The site on SdhE, an FAD assembly factor from Alphaproteobacteria, poses a problem of mixed chemistry. Its helices and loops place aromatic and aliphatic side chains beside both acidic and basic ones, so a binder has to cover greasy surface while accommodating charges of either sign. The binder here was a 116-residue nanobody (VHH).

Target sequence: MTGSTRSSDGLDDRRKRLLFRCWHRGMREVDLILGRFADAEIGSLTDSELIDLESLIEVPDPDLYAALSGGAPLAPEYRTALFNRIKSFRTSGQGA

Starting nanobody: QLQLVESGGGLVQAGGSMRLSCAASGSIAGVDMGWHRQAPGKQRELVAAIINGETEYDDSVKGRFTISRDNTKNTVYLQMNSLKVEDTAVYYCARYELTPGLREYWGQGTQVTVSS

Modelled complex:
């Protein structure tokens, strides 16, 4: 089992890299959705969820944004419980 | 209050090389650092980073740019080779805090202009 951290206060290397990558996608809308989710949840994701996230961040940003915002869905292999958590978590911070 | 100061930018011909420097006002040993750039009318984008001692590069610069650091000088470098016109941008040094609630600290930037 490789998903545990050294302590509850810190992130292991894998989670740190994912946090960084979630914020640095390149498309602002996707950065905000994934980055805010990672800020809140990256420390508590299970190993299975980390695997799913690592796969999801390889999806091109336009496709990912469309799926997150109610447009064209992603391919079936990306329609995981983790994806549904991200979709449910998405911030409405741009209501303005 | 950590300050980051970029230098080394300027005008360079396409195909040329340039090295950017980022001097930090405090220790960068063990600190996650990177370079970002912003072209006119575009969003700031990641160029290169050192995260937990390992380098990461945007696909557009792999093989051409190299990030490195000198902890004794509290300085991060970006060696840019085979420069292209599309590399024209303001380049920003960044320091990251990679805990839940990611925080980024930026320098003022240095202009790189690549002419054909």

All structures and binding outcomes described here were predicted by computer, not measured. Numbering runs sequentially along each chain and follows no antibody scheme. Each mutant was made from, and compared with, the best design up to that point, which I call the working design.

## Mutant 1: A49L

A49, in the nanobody's CDR2, rested against the ring of target F20 and was enlarged to leucine. The mutant was expected to be a much weaker binder than the starting design. It could not be placed reliably on the target, so its contacts were unknown, but leucine may have needed more room than there was beside the ring.

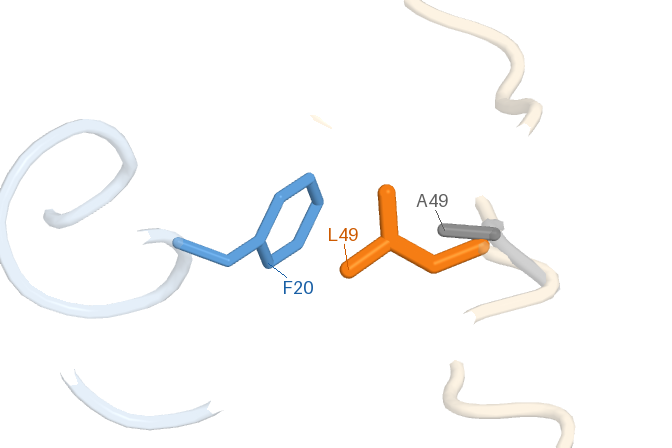
A49L laid onto the working design's pose, with the old side chain in gray, the new one in orange and target F20 in blue. Only one of the repeated predictions is pictured each time, with dashes for its possible hydrogen bonds; only those that persist from model to model count as bonds in the text.

## Mutant 2: L102N

In CDR3, L102 lay against target L19 and W23, and its backbone hydrogen-bonded to target D39. With asparagine there, a far weaker binder was expected. No dependable complex emerged. Asparagine is close to leucine in size but polar, and probably made a poor cover for two hydrophobic side chains.

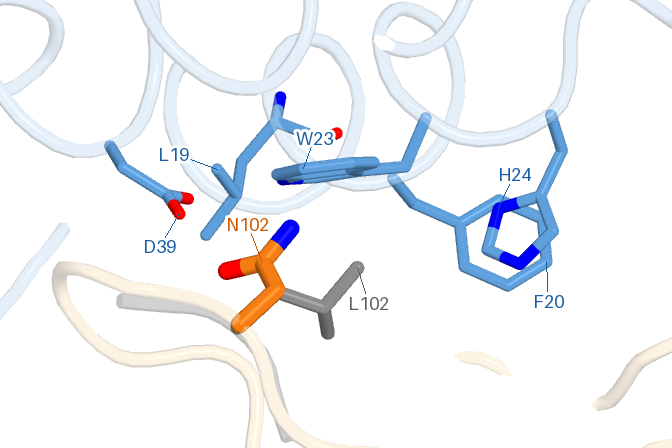
L102N overlaid on the working design's pose, with target L19, F20, W23, H24 and D39.

## Mutant 3: N52D

N52 in CDR2, which hydrogen-bonded to target D13, was changed to aspartate. This was expected to give a weaker binder. The binding geometry was uncertain, though the chemistry suggested a cause: an amide able to donate a hydrogen bond to D13 had become a carboxylate likely to repel it.

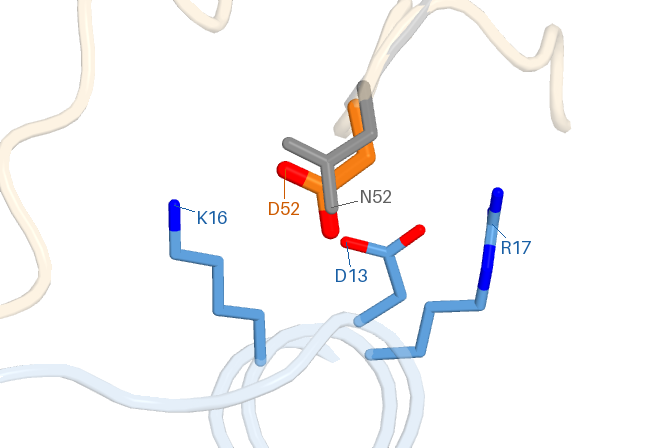
N52D superimposed on the working design's pose, beside target D13, K16 and R17.

## Mutant 4: A49W

Tryptophan replaced the CDR2 alanine whose methyl group touched target F20. The expectation was a much weaker binder, and there was no trustworthy model of the complex. Since an aliphatic and an aromatic replacement had both fared badly, lack of space was the simplest inference.

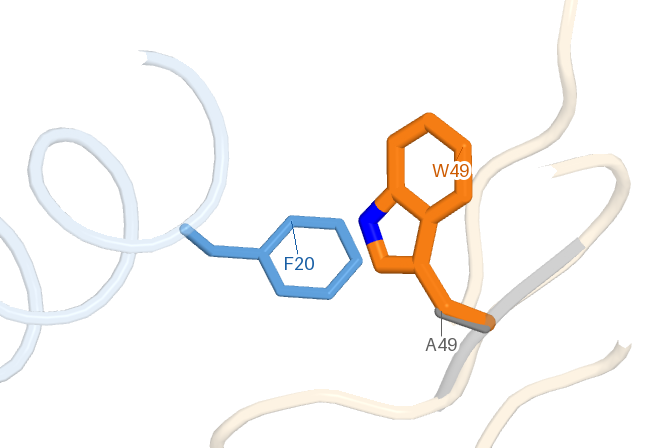
A49W and target F20, shown in the working design's pose.

## Mutant 5: I51Y

I51 in CDR2 touched target F20 and made a backbone hydrogen bond to target R17. Changing it to tyrosine produced what was expected to be a far weaker binder. The prediction did not settle on a binding mode. Aromatic rings can pair well, but this one may have been too large to fit beside F20.

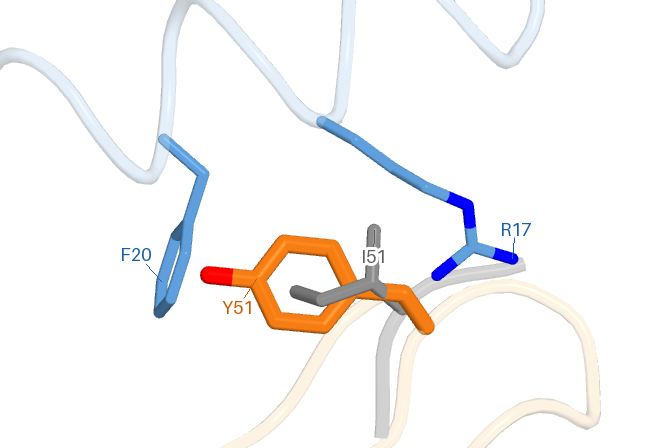
I51Y laid onto the working design's pose, near target R17 and F20.

## Mutant 6: I51L

The same isoleucine, with its side chain on target F20 and its backbone bonded to target R17, became leucine. This mutant too was expected to be a much weaker binder, and its placement was unreliable. Because the two residues are isomers, shape seemed the likely issue: isoleucine branches at the beta carbon, and leucine one carbon farther out.

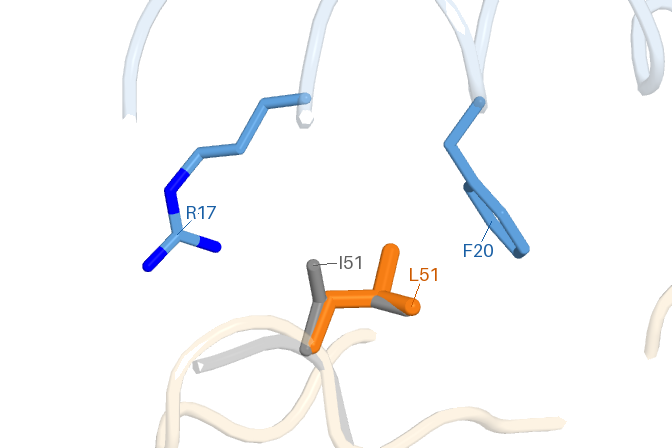
I51L with target R17 and F20, overlaid on the working design's pose.

## Mutant 7: L98V

L98 in CDR3, which leaned on target K16 and F20, was shortened to valine. A far weaker binder was expected. No contacts could be assigned with confidence, but valine, although still hydrophobic, probably fell short of the surface that leucine had covered.

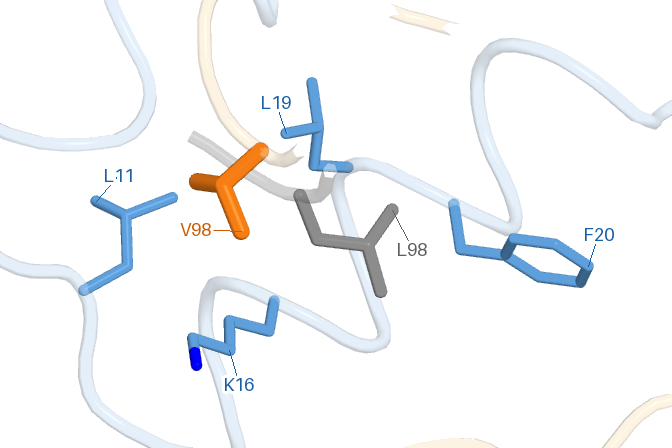
L98V in the working design's pose, among target L11, K16, L19 and F20.

## Mutant 8: E104H

E104 in CDR3 hydrogen-bonded to target H24 and was exchanged for histidine. The result was expected to be a much weaker binder, with no well-defined complex. Histidine can also form hydrogen bonds, but its rigid ring may not have brought a nitrogen to the position required.

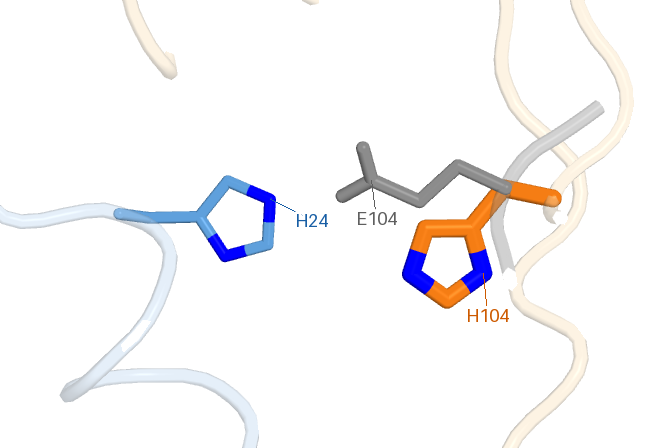
E104H superimposed on the working design's pose, next to target H24.

## Mutant 9: E54G

E54 in CDR2 formed a salt bridge with target R17. With glycine in its place, the nanobody was expected to be a far weaker binder. Its orientation on the target was uncertain. Losing the charge pair was the likely cause, although glycine's added backbone flexibility could have contributed.

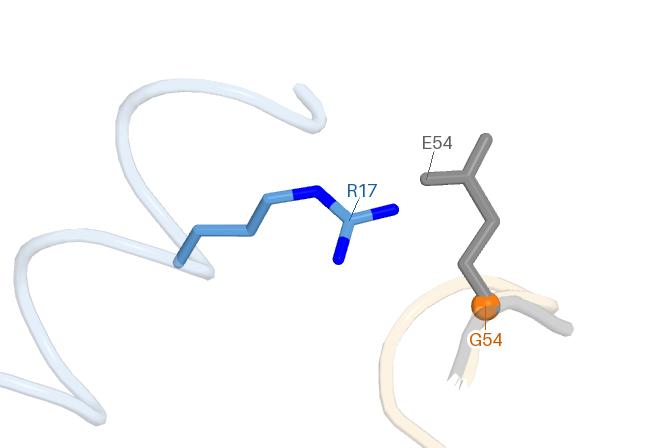
E54G and target R17, seen in the working design's pose.

## Mutant 10: E54Q

Glutamine replaced the same glutamate, the salt-bridge partner of target R17. Again the expectation was a much weaker binder, without a dependable structure. Glutamine keeps the length and polarity of glutamate while dropping the charge, so this result pointed more directly to the negative charge as the useful feature.

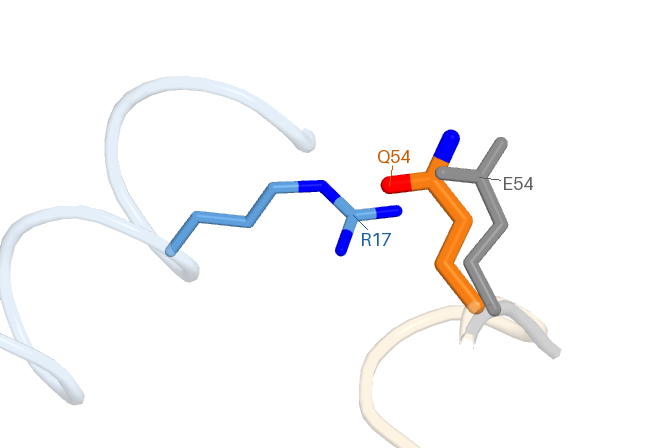
E54Q laid onto the working design's pose, beside target R17.

## Mutant 11: Y96H

Y96 in CDR3 sat against target F20 and was mutated to histidine. This mutant was expected to be a far weaker binder and could not be positioned with confidence. A smaller, more polar ring presumably offered F20 less hydrophobic surface.

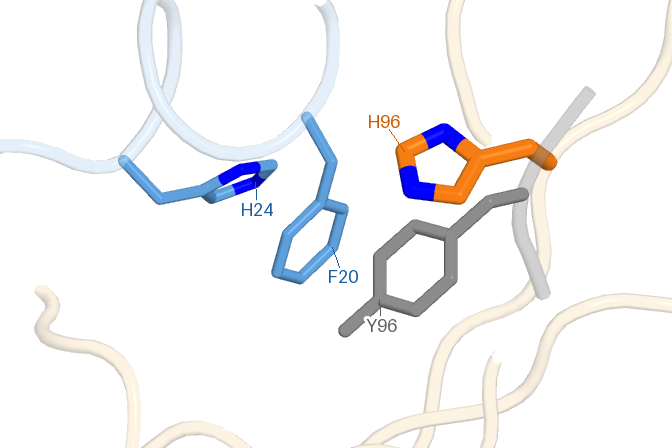
Y96H overlaid on the working design's pose, with target F20 and H24.

## Mutant 12: E104D

Aspartate took over from the CDR3 glutamate that hydrogen-bonded to target H24. A much weaker binder was expected, and the model gave no reliable contacts. The charge was unchanged and the side chain only one methylene shorter, which suggested that reach mattered here, as it may have for histidine.

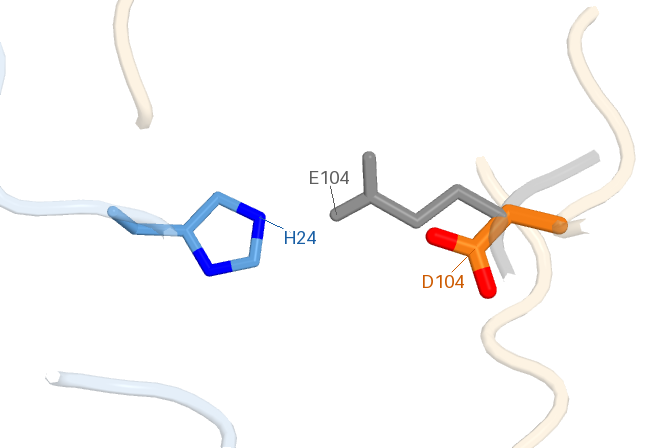
E104D near target H24, shown in the working design's pose.

## Mutant 13: G101Y

G101 in CDR3 only grazed target D39. The tyrosine version was expected to be a weaker binder. With the bound arrangement uncertain, contacts could not explain the result, though a bulky ring may have been hard to accommodate in this part of the loop.

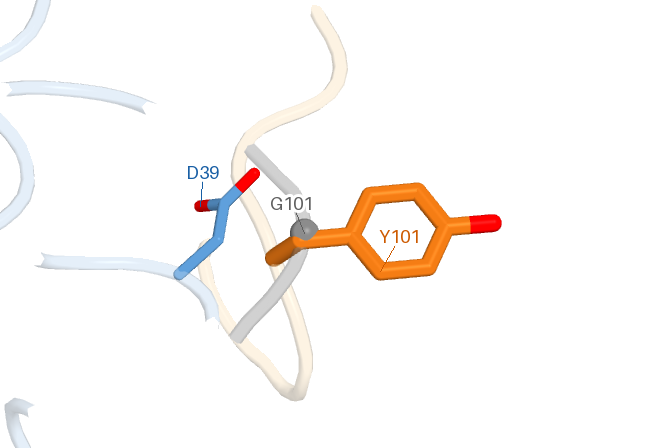
Close-up of G101Y with target D39.

## Mutant 14: I51S

Serine replaced I51, the CDR2 residue that contacted target F20 and bonded through its backbone to target R17. The expected result was a far weaker binder, for which no convincing complex was found. Larger, isomeric and smaller replacements had now all lost, suggesting a need for isoleucine's particular hydrophobic shape.

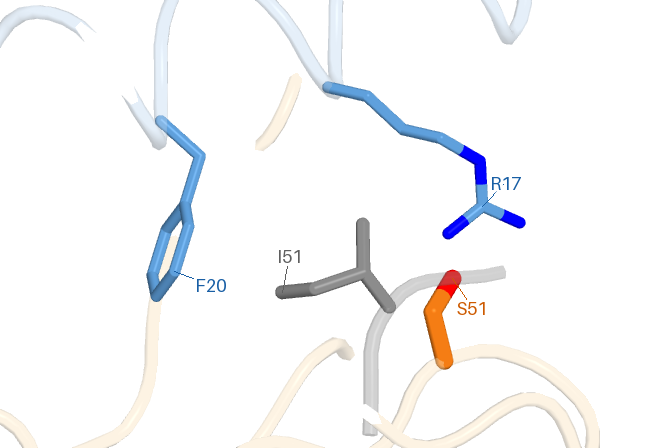
I51S superimposed on the working design's pose, with target R17 and F20.

## Mutant 15: E104K

The working design was still the starting sequence when E104, the hydrogen-bond partner of target H24, was changed to lysine. The mutant was expected to be a stronger binder and became the working design.

K104 also hydrogen-bonded to H24. Elsewhere, nanobody N52 gained a hydrogen bond to the backbone of target D13, while L102 lost its backbone bond to target D39. A histidine such as H24 can donate or accept a hydrogen bond, so it can partner either charge. Glutamate and lysine both reach farther than aspartate and flex more than histidine, which plausibly separated them from those two. The contacts did not clearly show why lysine outranked glutamate.

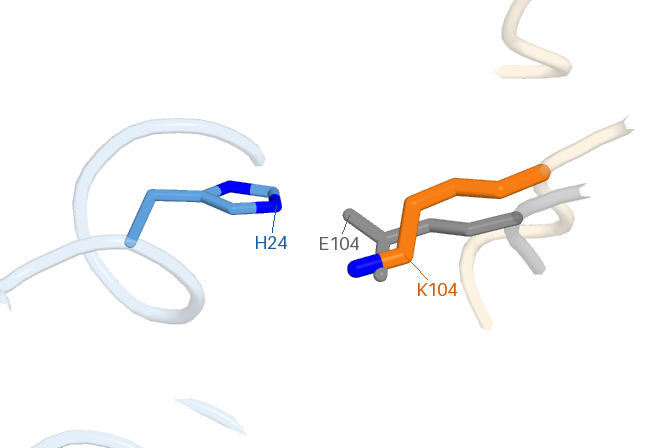
Close-up of E104K with target H24.

## Mutant 16: N52A

In the design carrying E104K, N52 of CDR2 lay against target D13 and hydrogen-bonded to its backbone. Trimming it to alanine was expected to give a stronger binder, and the mutation was kept.

A52 still touched D13, and its backbone now hydrogen-bonded to target R17. D32 in CDR1 also gained a salt bridge with target K16. A small neutral side chain may have let the loops settle against the target without the repulsion suspected for aspartate. Giving up one hydrogen bond can pay when other interactions form in its place.

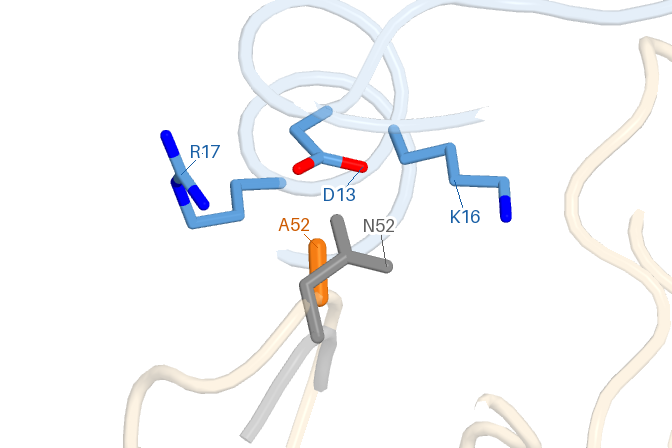
Close-up of N52A with target D13, K16 and R17.

## Mutant 17: G101P

In the N52A/E104K design, G101 of CDR3 made a backbone hydrogen bond to target D39. It was replaced with proline. A stronger binder was expected, so this mutation was carried forward as well.

P101 rested against D39 without that hydrogen bond, and proline has no backbone NH to donate. Following directly after P100, it probably stiffened the loop in a shape suited to the target. Its compact ring would also need less room than the tyrosine tried earlier.

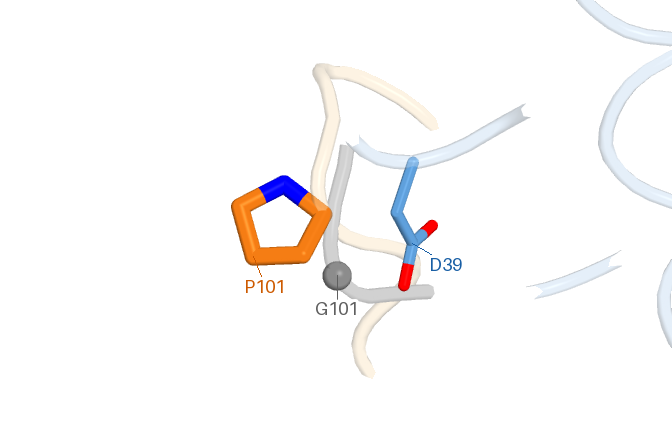
Close-up of G101P with target D39.

## Mutant 18: A52D

A52 in the N52A/G101P/E104K design touched target D13 and R17, with a backbone hydrogen bond to the latter. With aspartate substituted, the nanobody was expected to be a much weaker binder, and alanine stayed.

D52 formed a salt bridge with target K16, but it also lay against D13, bringing two negative charges together. Nanobody E56 gained a salt bridge with R17, while I51 lost its packing against that arginine. Repulsion and the lost contacts with R17 apparently outweighed the new charge pairs, in keeping with the earlier N52D result.

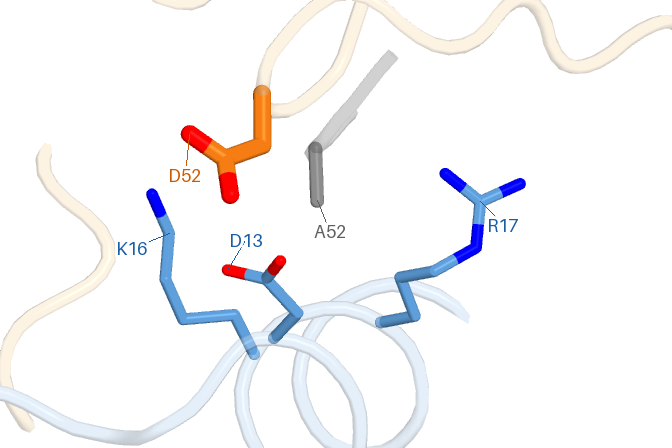
Close-up of A52D with target D13, K16 and R17.

## Mutant 19: L98E

L98 in CDR3, now in contact with target K16, L19 and F20, was changed to glutamate. The mutant was expected to be a far weaker binder than the working design and was dropped. No reliable complex was obtained. Any attraction to K16 was probably outweighed by the cost of putting a charge against L19 and F20. Together with L98V, this suggested that the position needed both length and hydrophobicity.

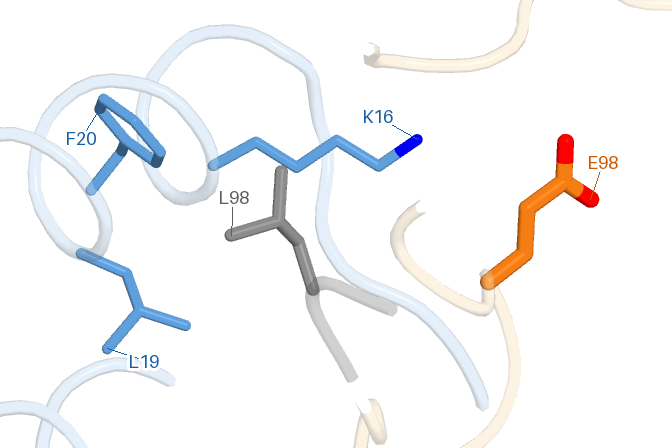
L98E laid onto the working design's pose, with target K16, L19 and F20.

## The resulting design

The best design overall was N52A/G101P/E104K. It was expected to be a much stronger binder than the start, and its interface was predicted with moderate confidence.

Final sequence: QLQLVESGGGLVQAGGSMRLSCAASGSIAGVDMGWHRQAPGKQRELVAAIIAGETEYDDSVKGRFTISRDNTKNTVYLQMNSLKVEDTAVYYCARYELTPPLRKYWGQGTQVTVSS

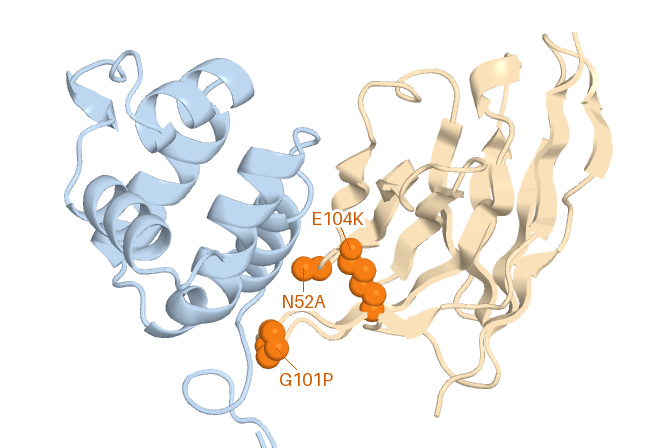
The whole final complex, with SdhE in pale blue, the nanobody in pale orange and the side chains of N52A/G101P/E104K as orange spheres.

## What the predictions favored

The predictions favored a closely fitted hydrophobic surface around target F20, supplied by framework L46, CDR2 A49 and I51, and CDR3 Y96 and L98. Among the residues tried, that meant a small side chain at 49, isoleucine at 51, tyrosine at 96 and leucine at 98. Nanobody L102 extended the cover to target L19 and W23, and P100 reached target L11, L19 and D39. L46 and P100 were never varied, so their roles rested on modelled contacts alone.

Around that core, the preferred binder had an acid at 54 for target R17, a small neutral residue at 52 beside target D13, proline at 101 against target D39, and a long, flexible hydrogen-bonding side chain at 104 for target H24, with lysine the best tried. Nanobody D32 paired with target K16, although it too went untested.

The changes to avoid, by these predictions, were added bulk at 49 or a large ring at 101, shorter or more polar residues on the hydrophobic patch, and a negative charge next to target D13. Conservative swaps offered no safety either: I51L, L98V, E54Q and E104D were each expected to give a much weaker binder.